# Antibody Fv design against a Bacteroidota oxygen-insensitive NAD(P)H nitroreductase

Target sequence: MNFLDLAKRRYATKKYDATKKISAAQIEELKAIIRLSPSSINSQPWKFTFVTNEKVKAKLAAQSYTNENSINDVGLVVVFSVMEDIEHFEARNISILPEGWIKGFYEPLVRARGEQATKSWMENQVYLSLGYFLSACISLGLDATPMEGIDRQAYKAILGQEGYAPLFVVTVGYADHTDTAHPTVSPKTRFELEEIIESI

Starting Fv, numbered sequentially along each chain: VH: QVQLQQSGAELVKPGASVKISCKASGVTFKYGSINWVKQRPGKGLEWIGQIAPEFGITNYNGKFKGKATLTADKSSSTAYMQLSSLSSEDSAVYFCARIDFRNLEIRMTYWGQGTSVTVSS VL: DIQMTQTTSSLSASLGDRVTISCRASQDIYDFLNWYQQKPDGTVKLLIYYADNLQSGVPSRFSGSGSGTDYSLTISNLEQEDIATYFCQQTYDYPKTFGGGTKLEIK

Co-folded model of the target and the binder:
Amino acid sequence: MNFLDLAKRRYATKKYDATKKISAAQIEELKAIIRLSPSSINSQPWKFTFVTNEKVKAKLAAQSYTNENSINDVGLVVVFSVMEDIEHFEARNISILPEGWIKGFYEPLVRARGEQATKSWMENQVYLSLGYFLSACISLGLDATPMEGIDRQAYKAILGQEGYAPLFVVTVGYADHTDTAHPTVSPKTRFELEEIIESI
Amino acid sequence: QVQLQQSGAELVKPGASVKISCKASGVTFKYGSINWVKQRPGKGLEWIGQIAPEFGITNYNGKFKGKATLTADKSSSTAYMQLSSLSSEDSAVYFCARIDFRNLEIRMTYWGQGTSVTVSS
Amino acid sequence: DIQMTQTTSSLSASLGDRVTISCRASQDIYDFLNWYQQKPDGTVKLLIYYADNLQSGVPSRFSGSGSGTDYSLTISNLEQEDIATYFCQQTYDYPKTFGGGTKLEIK
């Protein structure tokens, strides 16, 4: 199946079949794939927390506003987090990256713009990994939905996560056949190609 | 005042191993690396590799993979380099040098005095 | 690996002279070039970083210049204490490589 067909088939799943769970083998493959996510200057300012424990999932679900049912119903949720401390991030990257990437790109084009711009740039890398992860899920026949509607502070506390800040969560499972958000019931809508794409 | 004190000269036989030390004072290992540099007479300086103990990260010049092993003891602020399977080509002076990563400074500012290793039959 | 070439292996000059030591990289290194001084007793110290920045505590008679693949260390008003071997080093990419060195002697 080509990727265009997969892009047409995946959707923001609203209702999951709680009787179908992602397998352990699929979880290990997703871990291997997400490790290979691209990032600007290979900076990798991320942590991915794979949660299958039902008690922990229930705690996260309770802190997820309208996303509670989806989190409870899937076999896997993955919390995507960003490094909090810029100095720690910089020191780690200096220890593994060439100086030309740090001094030639990061310092003049990212860090020079200030602390908030640097934090935003780090978050952009985590969102880049999200697009990569969603593609991996559909390629394995899995339904996945990214969700920003979470209490980030509560997530951090539940996970016991030091040095990282949760940004969003992704549910990974199998869509329920009665899901009214499915494209056969609710067709995908997008702006016309000519509104968002130009060729020069 | 940052100082790097290296262990004393070594006279060793071919095929043996040697471990030389580099003790840092006036600075912790946090947010920095210890780099190792080889100098043979007439051959100039060669970067062997570095260790960043805070992160448990090493980076080696491919030429020295399998020859050099870099370790550190954070509690004593001491870095080590082990050279294995010694041959006459390993006879050299070996330096340690520190890079302090803070403020994105990436330069070998502090150098040890050097350790002479002589491999003789 | 990026190769660093110092074509002059030794150089003789008189006290008070202006001396220039050259270093060439096998590819563009975007000014990520350092200069080190090694005294006859074997001690090494950093002189210049990022092509033209003077390290703290280094006399102002030392200066760096160049870009791309071609770099130079200049010593104005040469002094007796400047008897040493001078090495360039690129830090643009791994492995961090040094030039072969230029030994400076006073006539």

All structures and binding effects here are computed, not measured.

## 1. Heavy F101V

Heavy F101V is made in the starting design, and the predicted verdict is an impaired binder. In CDR-H3, heavy F101 rests on target A91, I94 and S95. Valine keeps A91 and S95 but loses I94, probably because it lacks the ring's reach.

Elsewhere, heavy Y31 leaves target H88 and A91, and heavy I106 leaves target I94. New contacts from heavy I57 and L104 apparently do not compensate. The starting design remains the current lead.

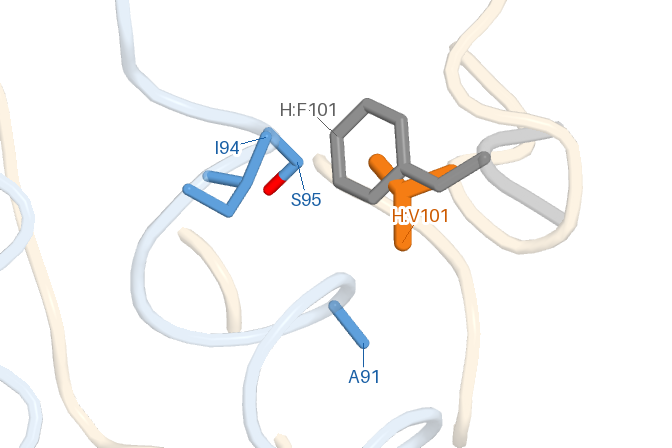
Heavy F101V beside target A91, I94 and S95, with the old side chain in gray, the new one in orange and target residues in blue. Throughout, dashed lines are the polar contacts of just the one model drawn; a bond that most other predictions lack is treated as absent in the text.

## 2. Heavy L104W

The heavy L104W variant is predicted to bind more strongly than the current lead. This CDR-H3 leucine lies against target E90, I94, Y106 and E107, and its backbone hydrogen-bonds to target K103. Tryptophan gives up that bond but keeps the packing, extends it to target S95 and I102, and hydrogen-bonds to S95. The indole seems well suited to this partly polar helical surface, since it combines a broad nonpolar face with an NH donor.

Light D93 also gains packing and a hydrogen bond with target W101, and heavy I57 reaches target R92. Heavy Y31 loses target E87 and H88, and heavy F101 loses target A91. Heavy L104W is carried forward.

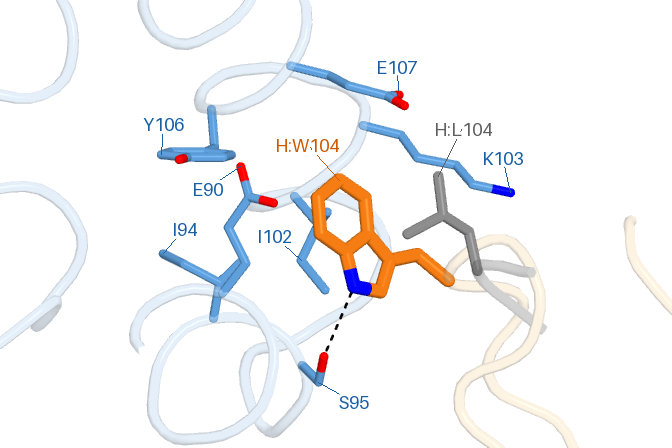
Heavy L104W among target E90, I94, S95, I102, K103, Y106 and E107, with the old binder laid onto the new pose.

## 3. Heavy F101V/N103K

Built from the current lead, heavy F101V/N103K is predicted to be by far the weaker binder. In the lead, heavy F101 sits against target S95 and I96, while its CDR-H3 neighbor N103 only grazes target K103.

The variant has no reliable modelled pose, so its contacts cannot be read. Removing the ring could cost packing, and a lysine near target K103 could bring like charges together, but this step cannot separate the two. Neither mutation is kept.

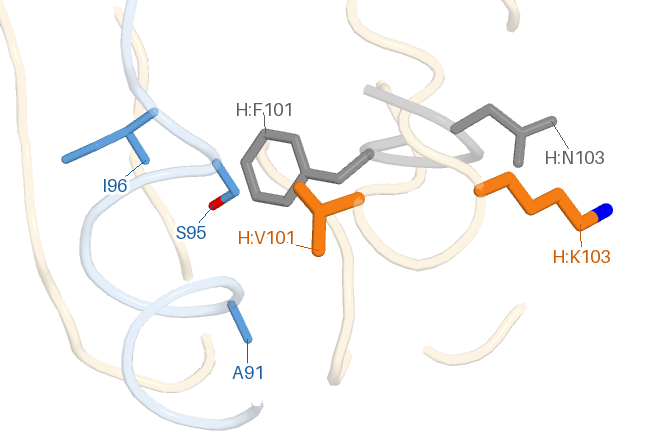
Heavy F101V/N103K, shown with target A91, S95 and I96.

## 4. Heavy F101V

The predicted outcome of heavy F101V alone, now alongside heavy W104, is a large loss of binding. Again the complex cannot be modelled with confidence.

Valine is therefore enough to cause a large drop without heavy N103K, whose own effect remains unknown. The phenylalanine's packing on target S95 and I96 may help seat CDR-H3 where the target's helix runs into a loop. Heavy F101 stays.

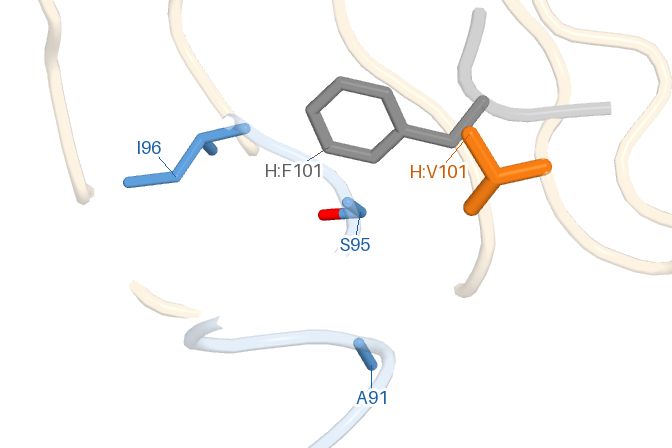
Heavy F101V, shown with target A91, S95 and I96.

## 5. Light Y94L

With light Y94L, predicted association with the target is disfavored relative to the current lead. This CDR-L3 tyrosine lies along the target loop of I96, L97 and P98 and hydrogen-bonds to the I96 backbone. Leucine touches only P98. Both the ring and the hydroxyl probably matter, as the loop offers nonpolar side chains next to polar backbone groups.

Heavy N59 picks up a bond to the target I96 backbone, and light T91 gains packing on target E99. However, heavy W104 loses its hold on target S95, and light D93 its hydrogen bond to target W101. The mutation is dropped.

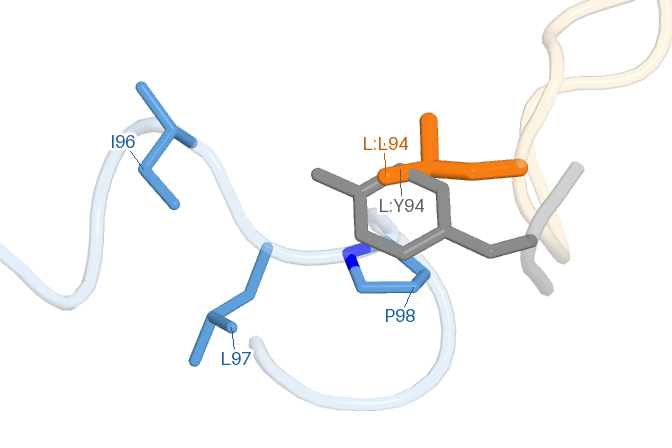
Light Y94L beside target I96, L97 and P98.

## 6. Heavy F101V with light Y94L

For heavy F101V combined with light Y94L, the predicted verdict is a severely impaired binder. The valine retains only target S95 and the leucine only target P98, so both positions lose target I96.

Heavy N59 again bonds to the I96 backbone, but heavy W104 no longer hydrogen-bonds to target S95, and light D93 comes away from target W101. Each mutation is unfavorable alone, and neither appears to rescue the other. The current lead is unchanged.

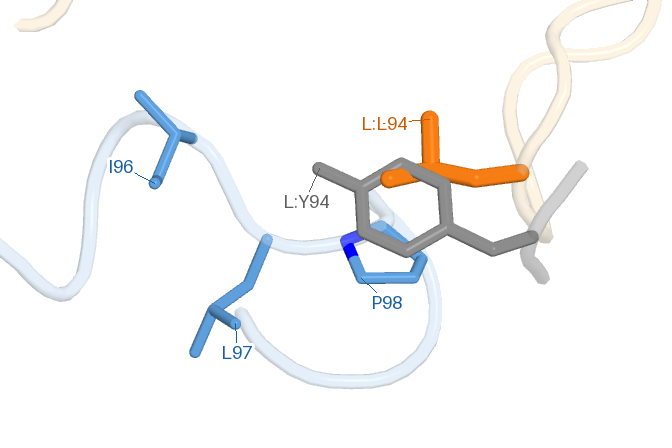
Light Y94L in the double variant, beside target I96, L97 and P98.

## 7. Heavy I106S with light N53K

It seems from the prediction that heavy I106S with light N53K binds more strongly than the current lead. In CDR-H3, heavy I106 packs against target E99. Serine keeps that contact and adds a hydrogen bond to E99 through its own backbone. A small polar residue may let the main chain approach the glutamate more easily than a branched hydrophobic one does.

Light position 53, in CDR-L2, has no lasting target contact as either asparagine or lysine. The contacts thus point toward the serine, but neither mutation is tested alone, so the gain belongs to the pair. Both are carried forward.

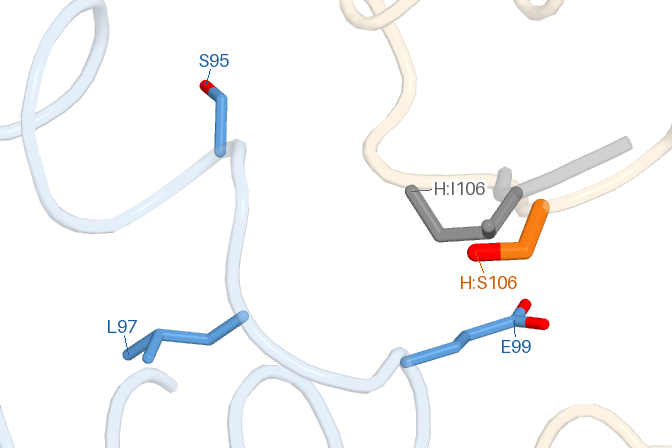
Heavy I106S near target S95, L97 and E99.

## 8. Heavy F101Y with light F32A

The variant pairing heavy F101Y with light F32A is expected to be a much weaker binder than the current lead. The tyrosine keeps target S95, adds a backbone hydrogen bond to it, and trades target I96 for A91. In CDR-L1, light F32 covers target E99, G100 and K103, whereas alanine only brushes E99.

Light Y50 gains contact with target E99 and K103, and heavy Q50 loses target I96. A flat ring can lie close to a helix at a glycine, so losing light F32 is a plausible cause, although the tyrosine may contribute. Neither mutation is kept.

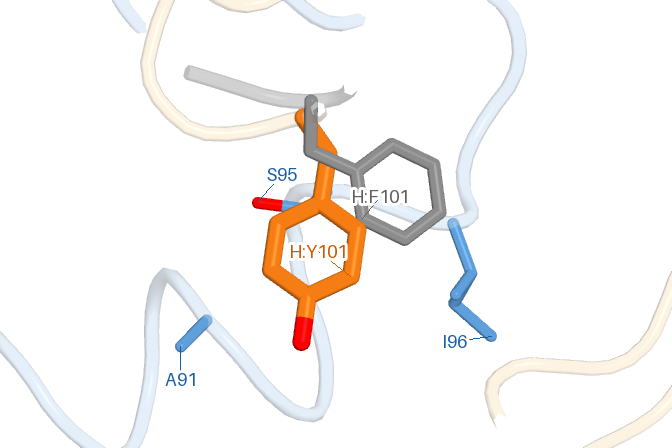
Heavy F101Y beside target A91, S95 and I96.

## 9. Heavy F101V with light Y94L

The outcome of heavy F101V with light Y94L, this time in the lead from step 7, is a large predicted loss of binding. Here light Y94 hydrogen-bonds to the backbone of both target I96 and L97, which a leucine side chain cannot do. As before, the leucine touches only target P98 and the valine only target S95.

Heavy Q50 also loses target I96, and heavy W104 loses target Y106 and its bond to target S95. The substitute bond from heavy N59 to the I96 backbone returns, but is evidently not enough. The pair is dropped.

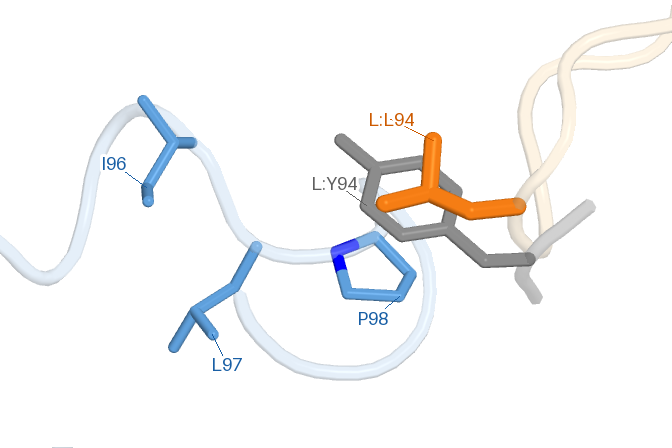
Light Y94L beside the target loop residues I96, L97 and P98.

## 10. Heavy F55H/I57V

For the binder carrying heavy F55H/I57V, predicted association is strongly disfavored relative to the current lead. In the lead's CDR-H2, heavy F55 lies on target H88, A91 and R92, and heavy I57 bridges target R92 and I96.

No dependable pose emerges for the variant. Histidine is more polar than phenylalanine and valine is shorter than isoleucine, so the pair may thin the nonpolar cover over this helix. Their separate effects are unknown, and neither is kept.

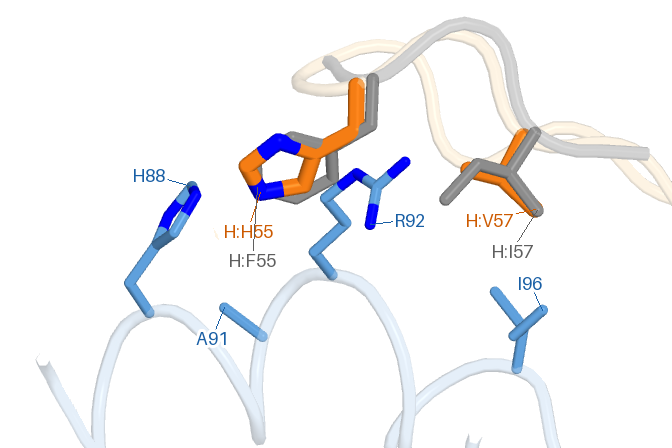
Heavy F55H/I57V, shown with target H88, A91, R92 and I96.

## 11. Heavy F101V/W104L

Heavy F101V/W104L receives a predicted verdict of greatly impaired binding. The valine touches target A91 and S95 but not I96. The leucine still meets target E90, I94, S95 and I102 and restores the backbone bond to target K103, yet it loses target Y106, E107 and the hydrogen bond to S95.

Heavy S106 also loses its bond to target E99, heavy Q50 leaves target I96, and light D93 stops packing on target W101. Shrinking both CDR-H3 aromatics appears to loosen the wider interface. The current lead stands.

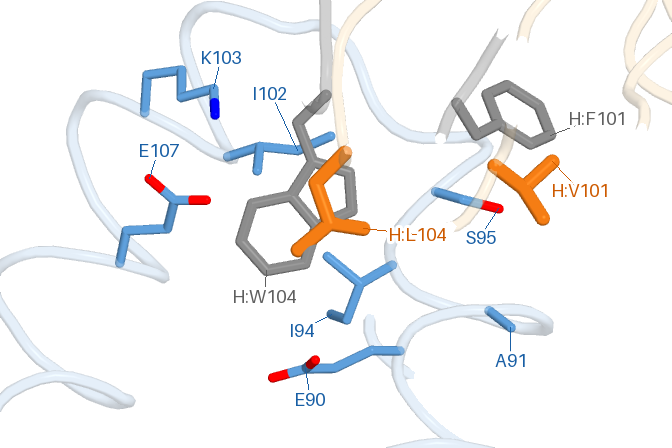
Heavy F101V/W104L among target E90, A91, I94, S95, I102, K103 and E107.

## 12. Heavy W104K/E105Y

The heavy W104K/E105Y variant is predicted to bind far less strongly than the current lead. Lysine loses all the tryptophan's packing and makes only a backbone hydrogen bond to target K103. It forms no salt bridge with target E90 or E107, even though the tryptophan touches both.

Heavy E105 lightly contacts target E99 and K103, and tyrosine there only skims E99. Heavy I57 also loses target R92, and light D93 its packing on target W101. Loss of the indole is the likelier cause, though the mutations are not separated. Both are dropped.

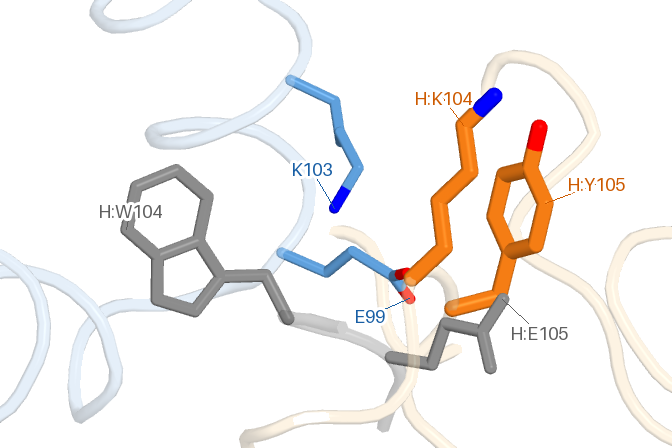
Heavy W104K/E105Y near target E99 and K103, with the old binder laid onto the new pose.

## 13. Heavy F55L with light Y94R

Made from the current lead, heavy F55L with light Y94R is computed to be much the weaker binder, and its placement on the target is uncertain. Leucine removes the ring that lies on target H88, A91 and R92. Arginine can donate hydrogen bonds, but it puts a flexible, charged chain where tyrosine fits the nonpolar target I96, L97 and P98. Either change could be responsible, and neither is kept.

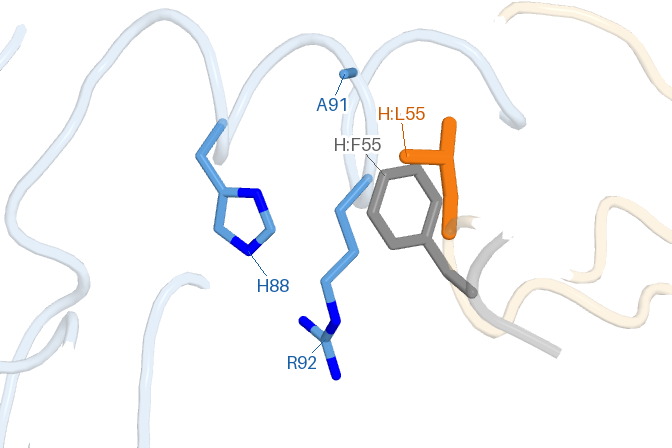
Heavy F55L beside target H88, A91 and R92, with the variant laid onto the earlier design's pose.

## 14. Heavy W104L

The predicted outcome of reverting heavy W104L on its own is a large loss of binding. No trustworthy pose is found, so the contacts cannot explain the size of the drop. The result agrees with step 2 in favoring tryptophan, probably for its broad reach from target E90 to E107 and its hydrogen bond to target S95. Heavy W104 stays.

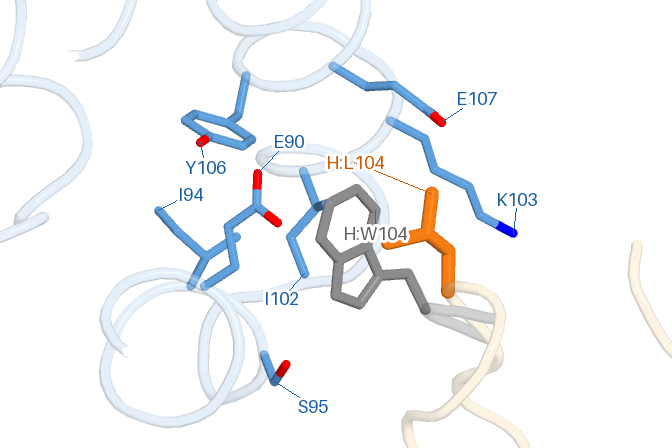
Heavy W104L among target E90, I94, S95, I102, K103, Y106 and E107, with the variant laid onto the earlier design's pose.

## Final design and what the target wants

The best design is the lead from step 7, carrying heavy L104W/I106S and light N53K. It is predicted to bind far better than the starting design, and its modelled interface is moderately confident.

Final Fv: VH: QVQLQQSGAELVKPGASVKISCKASGVTFKYGSINWVKQRPGKGLEWIGQIAPEFGITNYNGKFKGKATLTADKSSSTAYMQLSSLSSEDSAVYFCARIDFRNWESRMTYWGQGTSVTVSS VL: DIQMTQTTSSLSASLGDRVTISCRASQDIYDFLNWYQQKPDGTVKLLIYYADKLQSGVPSRFSGSGSGTDYSLTISNLEQEDIATYFCQQTYDYPKTFGGGTKLEIK

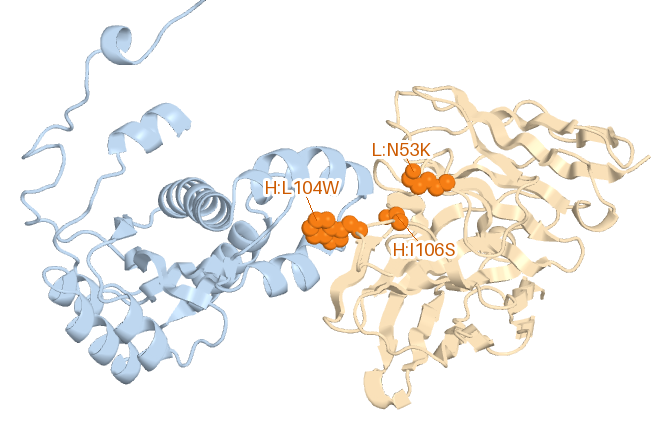
The final complex, with the target in pale blue, the binder in pale orange and the side chains that differ from the start as orange spheres.

The predictions favor aromatic side chains across the target's helix, loop and helix from H88 to E107. Single mutations support tryptophan at heavy 104, spanning both helices and bonding to target S95, and phenylalanine at heavy 101, against target S95 and I96. They also support tyrosine at light 94, where it packs on the target's I96 to P98 loop and bonds to its backbone.

Evidence from paired mutations is less direct. It favors keeping heavy F55 and I57 around target R92, and light F32 over target G100. It also favors a small serine at heavy 106 beside target E99, together with lysine at light 53. Light T91, Y92 and D93 hydrogen-bond to target E99, G100 and W101 respectively, but are untested.

The predictions disfavor replacing the rings at heavy 101, heavy 104 and light 94 with smaller aliphatic side chains. Variants with a positive charge at heavy 104 or light 94 also fare poorly, though each includes a second mutation. The modelled site appears to reward broad, flat packing backed by well-placed hydrogen bonds.